# Reshaping a nanobody against a Thermoproteus histidine kinase

The surface this nanobody covered on a histidine kinase from Thermoproteus had two main parts: a short strand with an accessible backbone edge, and a neighbouring helix bearing both hydrophobic and polar side chains. No laboratory data entered this work, so all structures and effects on binding are computed predictions.

Target sequence: MKAGAIAKRPAIVVESGTTIEEAARIMAERRIGFLPVVSAGKLIGVISERDIVRAVASGVPPTAPVDEVMSREVVTVNFNDDVEAVWSLMREMDIRHIVVMRGDEIYGVISIRDFLAERIALGRLAQSPS

Starting nanobody: QVQLVESGGGLVQAGGSLRLSCAVSGRTSSISTMGWFRQAPGKEREFVATIHWSRGVALYADSVKGRFTISRDTAKNMVFLQMNSLKIEDTALYYCAVEVNPGYIGMLNEASYNYWGQGTQVTVSS

Here is the predicted structure of the unmutated complex.
């Protein structure tokens, strides 16, 4: 099974300069905890609920841009990567959400929760009567 | 702007060991990942092992897990591949590659590595 098959698509992204407040509103409305940050169509960072919590705890104002608090060390996978390799990478690097790329295009996002849900679904199919 | 020099290749009997080295020179202040790839005659180049530079986290292709170990020396800007229990199918040209100052890190993705060595031949005989 390939990463592209379990990725959530389309990726909901924000532009560089988007405020922390706006990013949080998008997360709440869309019920997601992770946003890729783009500038001129290029992936430059990611921001998570954890990043927003840390920003608030440190006194960063809600009008500050996501660029100030986002993770700039962005690890990605390709839509053709095997899900077992993606899982190993996420575990070893302690990554809860990962961006899936197709060439230079953001293809989608995988979360640990989506990964576990897919494994549970596969387990139920395997238990089905023959 | 960045140069990689591999060494340590050669002829070895099946079951034997080799250690490959790769020295990185030039503008090395922004190394994010280093890796080893290989290409056997008539085949596409394939991923072997990669290591996250600052964290030291390593990932391996399934075909080499348990037999190969990647390591790095950040003070000397070197990466190593210890290859044990070598098999005939390990025969290939082995390339060192580095990601320097990337917009995003693609540890498993060959296309994300922007500088490459010329390769060192490993030949495993029966």
């Amino acid at each position: 099974m390939k990463a592209g098959a379990i990725a959530k698509r389309p990726a909901i992204v924000v532009e560089s300069g988007t405020t922390i407040e706006e990013a949080a509103r998008i997360m709440a409305e869309r019920r997601i905890g992770f946003l890729p940050v783009v500038s001129a169509g290029k992936l430059i960072g990611v921001i998570s609920e954890r990043d927003i919590v840390r920003a608030v705890a440190s006194g960063v104002p809600p009008t500050a841009p996501v660029d100030e608090v986002m993770s700039r060390e962005v690890v990605t996978v390709n839509f053709n990567d095997d899900v077992e390799a993606v899982w190993s990478l996420m575990r070893e690097m302690d990554i809860r959400h990962i961006v899936v790329m197709r060439g230079d295009e953001i293809y989608g996002v995988i979360s640990i929760r989506d990964f576990l849900a897919e494994r549970i679904a596969l387990g139920r199919l395997a238990q089905s009567p023959s | 702007q960045v140069q990689l020099v591999e060494s340590g290749g050669g002829l070895v009997q099946a079951g034997g060991s080799l250690r490959l080295s790769c020295a990185v020179s030039g503008r090395t202040s922004s190394i994010s990942t280093m890796g080893w790839f290989r290409q056997a005659p008539g085949k596409e180049r394939e991923f072997v092992a990669t290591i996250h530079w600052s964290r030291g986290v390593a990932l391996y292709a399934d075909s080499v897990k348990g037999r190969f170990t990647i390591s790095r020396d950040t003070a000397k800007n070197m990466v190593f591949l210890q290859m044990n229990s070598l098999k005939i199918e390990d025969t290939a040209l082995y390339y060192c590659a580095v990601e320097v100052n990337p917009g995003y890190i693609g540890m498993l993705n060959e296309a994300s590595y922007n500088y490459w060595g010329q390769g060192t031949q490993v030949t495993v005989s029966s």

Residues are numbered sequentially along each chain, without an antibody numbering scheme. In the starting model, the binder's CDR3 loop ran along the target strand at Val74 to Thr76 and reached Ala85, Leu89 and Met93 on the helix. CDR2 covered Ser88, Leu89, Glu92 and Met93, and also contacted Glu73. Each trial was built on the best design so far, called the template.

## Trial 1: Glu99→Gln

Glu99→Gln, in CDR3, outperformed the starting design in silico and gave the new template. The substitution removed a negative charge while preserving shape. Neither side chain made lasting contact with the target, so the contacts did not explain the gain.

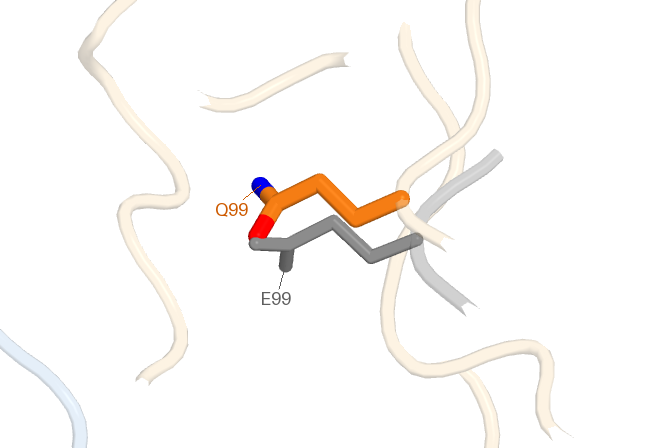
Glu99→Gln, with the old side chain gray and the new one orange; target residues are blue in the close-ups, but none is near enough here. The close-ups each come from a single predicted structure, whose polar contacts are dashed; the text counts only contacts that most of the models share.

## Trial 2: Arg55→Tyr, Gly103→Arg, Leu108→Phe, Asn109→Thr

Together these substitutions scored far below the template, and the variant could not be placed reliably on the target. Binder Arg55 had rested against target Met93 and hydrogen-bonded to its backbone, while Leu108 had covered Ala85 and Leu89. Binder Gly103 and Asn109 had only grazed Leu43 and Asn78, respectively. No single substitution could be blamed.

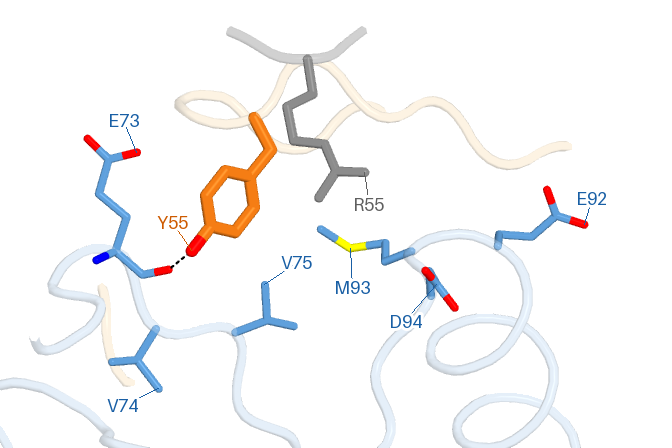
Arg55→Tyr, with target Glu73 to Val75 and Glu92 to Asp94.

## Trial 3: Ala58→Gly, Leu59→Phe, Gly103→Leu, Tyr104→Ile

This combination underperformed badly in silico and yielded no trustworthy model of the complex. In the template, binder Ala58 and Gly103 had been marginal contacts, and Leu59 had lain across target Ser88, Leu89 and Glu92. Binder Tyr104 had covered Leu43, Val74, Thr76 and Met101, hydrogen-bonding to the target's Asp104 and Gly103 backbone. Which change mattered remained unresolved.

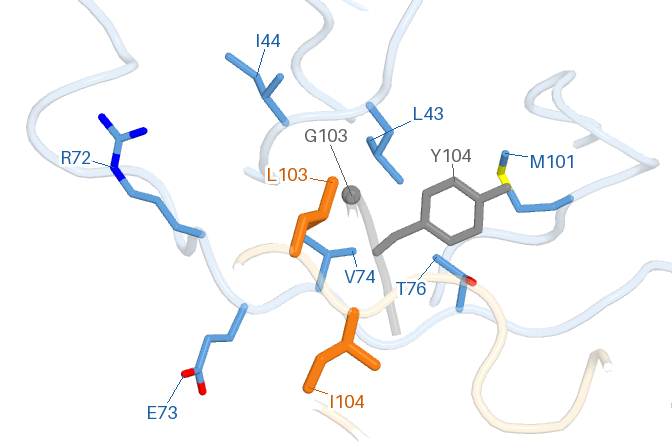
Tyr104→Ile and Gly103→Leu, with target residues including Leu43, Val74, Thr76 and Met101.

## Trial 4: Tyr104→Ile, Gly106→Ser, Met107→Phe, Leu108→Phe

These CDR3 substitutions were predicted to be helpful as a group, and all were carried forward. Ile104 retained target Leu43 and Val74 but gave up the tyrosine's other contacts, including its hydrogen bonds. Ser106, like the glycine, only brushed Thr76. Where Met107 had made glancing contacts, Phe107 settled against Val75, Leu89 and Met93, and Phe108 still covered Ala85 and Leu89.

Binder Gly103 also gained a backbone hydrogen bond with Val74, while Leu59 lost Ser88. Fuller hydrophobic packing between strand and helix may have helped, but the credit belonged to the set. Ile104 and Phe108 had each appeared in a poorly scoring combination, which shows how little such groups reveal about their members.

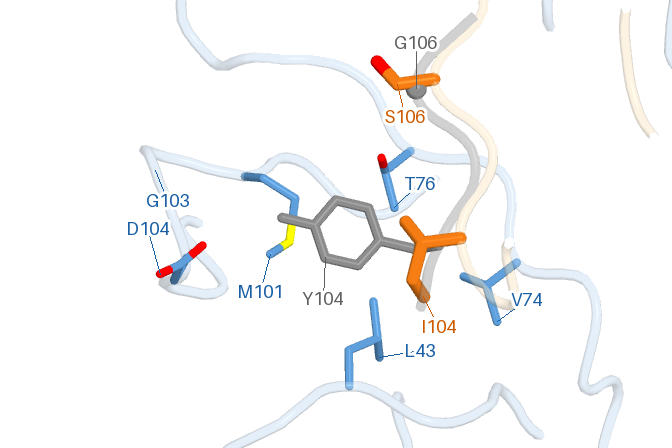
Tyr104→Ile and Gly106→Ser, with target Leu43, Val74, Thr76, Met101, Gly103 and Asp104.

## Trial 5: Val57→Ile

Val57→Ile, in CDR2, was predicted to be harmless but no improvement, so valine stayed. Both side chains leaned on target Glu92 and Met93, and the extra carbon found no new partner.

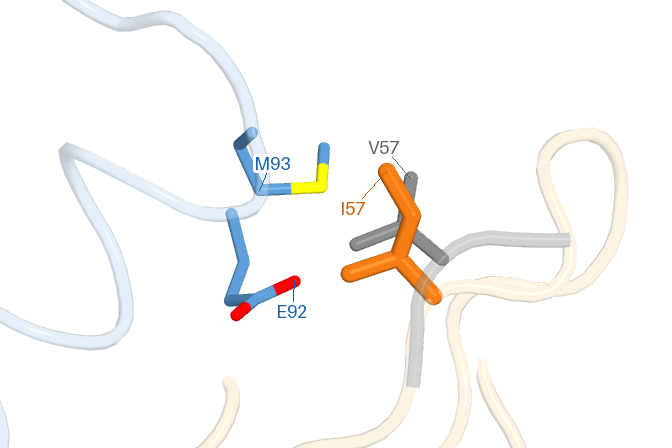
Val57→Ile, with target Glu92 and Met93.

## Trial 6: Ser29→Phe

With Ser29→Phe, the design scored about level with the template, which was retained. This CDR1 position had no persistent target contact with either side chain, so the ring apparently had nothing to cover.

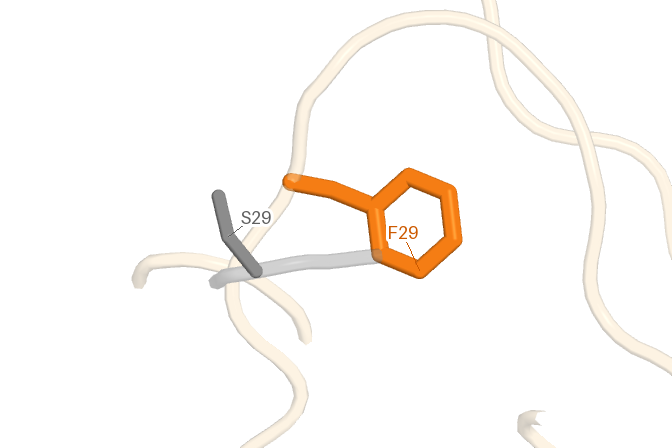
Ser29→Phe, with the old binder superimposed on the new pose and no target residue within drawing range.

## Trial 7: Val57→Leu

Val57→Leu was predicted to bind much worse. Leucine touched the same target residues, Glu92 and Met93, so the contacts offered no explanation. Valine and isoleucine both branch at the beta carbon, whereas leucine branches farther out, suggesting that shape near the backbone mattered.

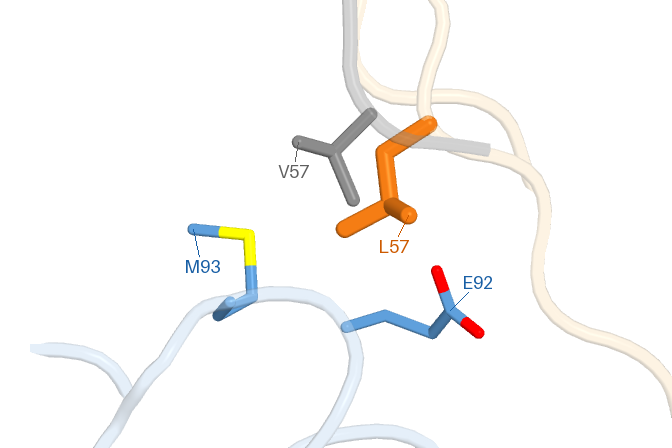
Val57→Leu, with target Glu92 and Met93.

## Trial 8: Phe107→Tyr

Phe107→Tyr scored below the template. The ring still met target Val75, Leu89 and Met93. Binder Ser106 gained a hydrogen bond to the Thr76 backbone, but His52 lost its bond to Glu73. The added hydroxyl may have suited this hydrophobic patch poorly and disturbed the surrounding fit.

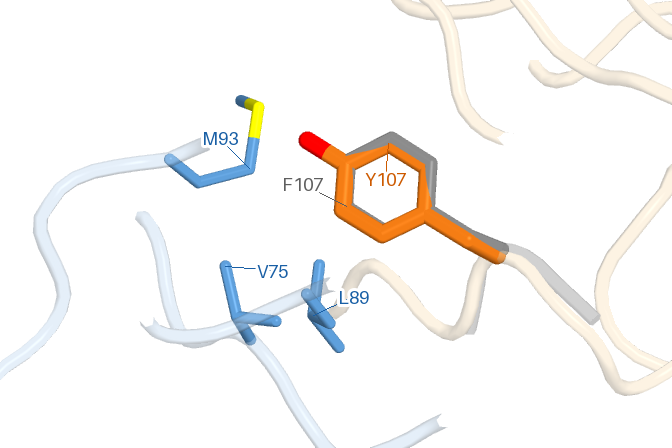
Phe107→Tyr, with target Val75, Leu89 and Met93.

## Trial 9: His52→Ser

His52→Ser was predicted to be very harmful. This CDR2 histidine had hydrogen-bonded to target Glu73 while resting against Met93, and serine kept neither interaction. Although it can also donate a hydrogen bond, serine was probably too short to bridge these residues.

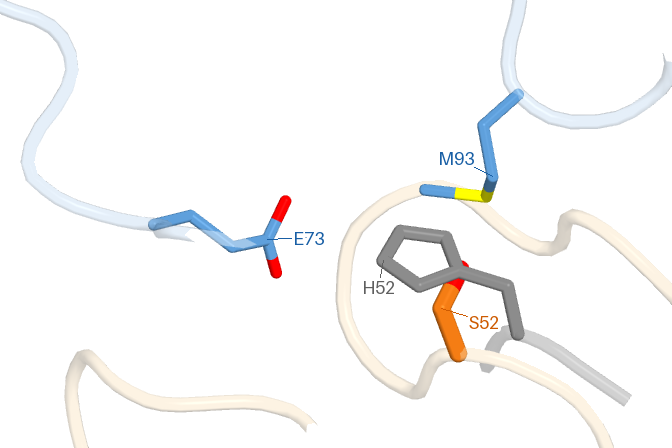
His52→Ser, with target Glu73 and Met93.

## Trial 10: Ser106→Thr

Ser106→Thr underperformed the template in silico. Threonine formed a hydrogen bond with target Thr76, which serine had only skimmed, so the contacts did not account for the loss. An added hydrogen bond need not pay off, since polar groups must shed water to form it.

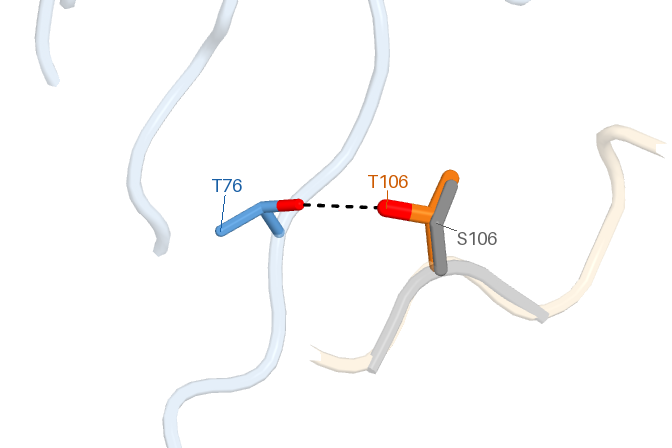
Ser106→Thr, with target Thr76.

## Trial 11: Arg55→Lys, Val57→Ile, Leu59→Asp, Phe107→Glu

This set scored far below the template, leaving the binder's placement uncertain. The original side chains had together covered target Val75, Leu89, Glu92 and Met93. Ile57 had been tolerated alone, which cast suspicion on the others. Putting acidic groups where Leu59 and Phe107 had covered Leu89, with Glu92 nearby, was plausibly costly, though neither change was isolated.

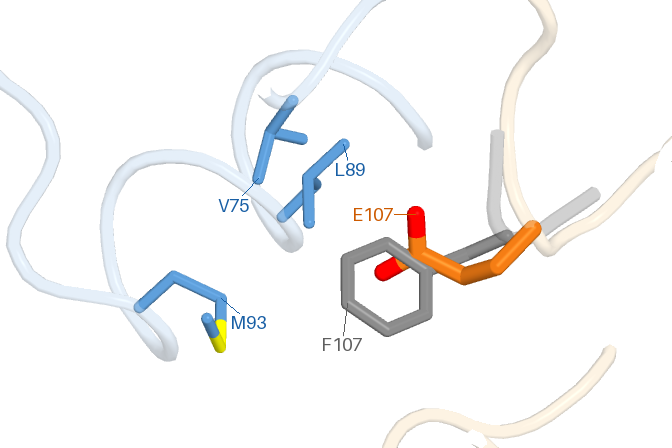
Phe107→Glu, with the variant superimposed on the earlier design's pose beside target Val75, Leu89 and Met93.

## Trial 12: Ile105→Thr

Predicted binding was much worse with Ile105→Thr. The backbone at this CDR3 position still hydrogen-bonded to target Val74 and Thr76, but the smaller, more polar side chain lost isoleucine's packing against Glu73 and Val75. Binder His52 also lost its bond to Glu73. Backbone pairing apparently needed the support of a larger hydrophobic side chain.

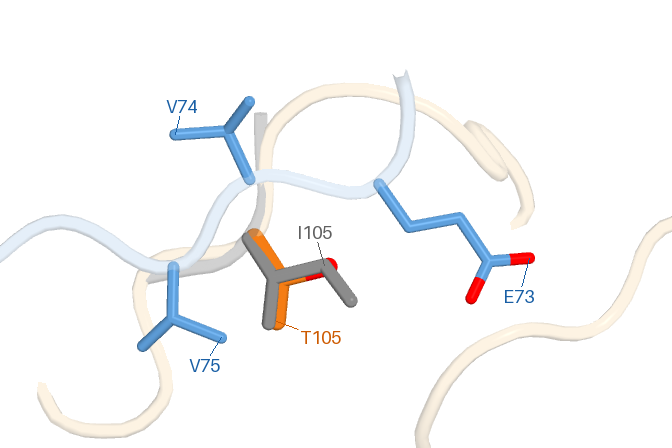
Ile105→Thr, with target Glu73, Val74 and Val75.

## Trial 13: Leu59→Val

Leu59→Val scored below the template. Valine kept target Leu89 but no longer reached Glu92, and a new contact between binder Phe108 and Val77 did not make up the difference. Leucine's length seemed useful for spanning this turn of the helix.

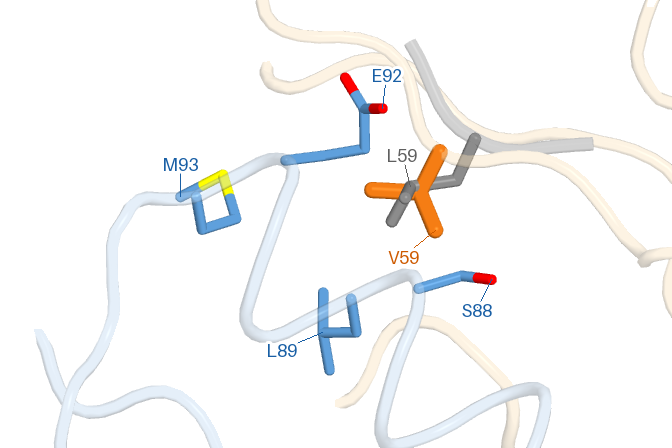
Leu59→Val, with target Ser88, Leu89, Glu92 and Met93.

## Trial 14: Arg55→Thr, Leu59→Pro, Ser106→Asn, Phe107→Pro

Combined, these substitutions were predicted to be severely harmful, and no dependable binding arrangement emerged. Binder Arg55, Leu59 and Phe107 had all gripped the target helix, while Ser106 had sat lightly beside Thr76. Proline restricts the backbone and cannot donate a backbone hydrogen bond, so distortion was possible, but the individual effects were inseparable.

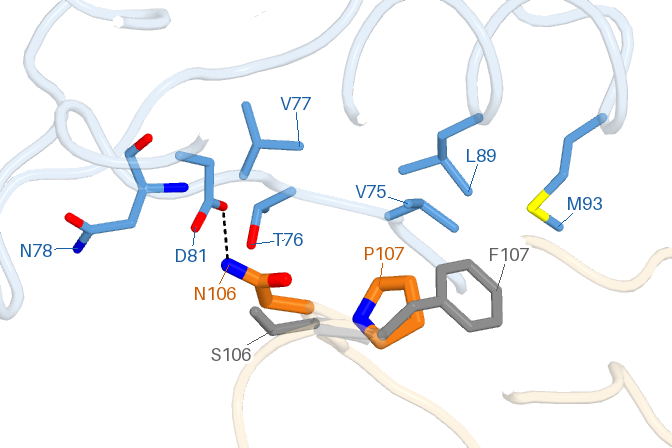
Phe107→Pro and Ser106→Asn, with target Val75 to Asn78, Asp81, Leu89 and Met93.

## Trial 15: Phe107→Leu

Phe107→Leu underperformed by a wide margin in silico. Leucine held on to target Leu89 but lost Val75 and Met93, although binder Leu59 regained Ser88. Hydrophobicity alone seemed insufficient. Alongside the milder loss with tyrosine, this suggested that the site favored a broad, nonpolar ring.

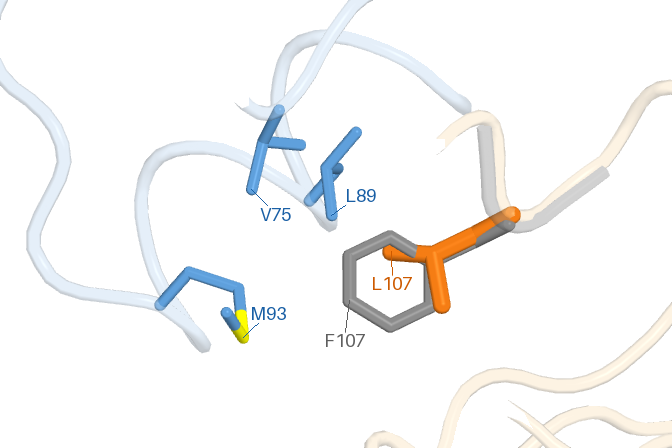
Phe107→Leu, with target Val75, Leu89 and Met93.

## Trial 16: Pro102→Arg

Pro102→Arg, in CDR3, scored above the template and was kept. Proline had made no stable target contact, and arginine only grazed target Arg72 and Glu73. Attraction to Glu73 or a freer loop backbone might have contributed, but such faint contacts could not establish a cause.

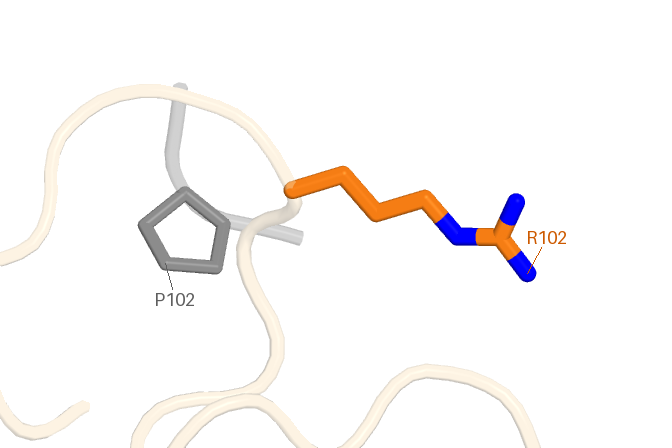
Pro102→Arg, with no target residue near enough to be drawn.

## The resulting design

The best design came from trial 16. It carried Glu99→Gln, Pro102→Arg, Tyr104→Ile, Gly106→Ser, Met107→Phe and Leu108→Phe, and was predicted to bind far better than the starting nanobody, with a confidently modelled interface.

Final nanobody: QVQLVESGGGLVQAGGSLRLSCAVSGRTSSISTMGWFRQAPGKEREFVATIHWSRGVALYADSVKGRFTISRDTAKNMVFLQMNSLKIEDTALYYCAVQVNRGIISFFNEASYNYWGQGTQVTVSS

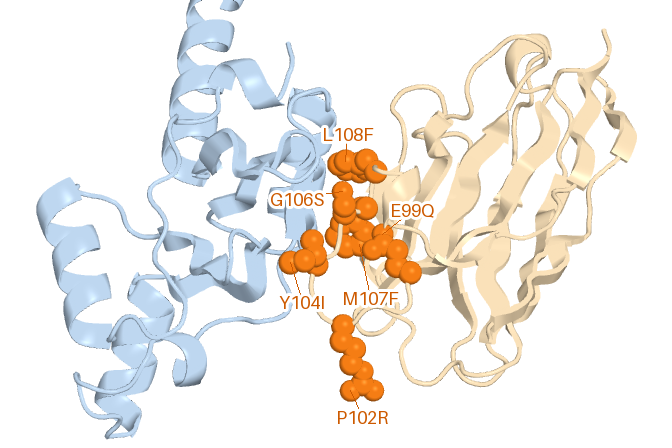
The final complex, with the target pale blue, the binder pale orange and the side chains that differ from the start as orange spheres.

## What this target wants from a binder

Along the target strand, the predictions favor backbone pairing with Val74 and Thr76, supplied by binder Gly103 and Ile105, with isoleucine's bulk at 105. Between strand and helix, they favor Phe107 spanning Val75, Leu89 and Met93. Hydrophobic neighbours completed the modelled interface, with Ile104 on Leu43 and Val74, and Phe108 on Val77, Asp81, Ala85 and Leu89, though neither was tested alone.

In CDR2, the predictions favor His52 bridging target Glu73 and Met93, a beta-branched hydrophobic residue at 57, and leucine's reach at 59. Arg55 hydrogen-bonded to the Met93 backbone and was replaced only in poorly scoring groups. Outside the main contacts, Gln99 and Arg102 were favored for unclear reasons.

The predictions argue against shortening binder residues 52, 59 or 105, and against leucine at 57, threonine at 106, or tyrosine or leucine at 107. More tentatively, they discourage acidic residues or prolines facing the target's Leu89.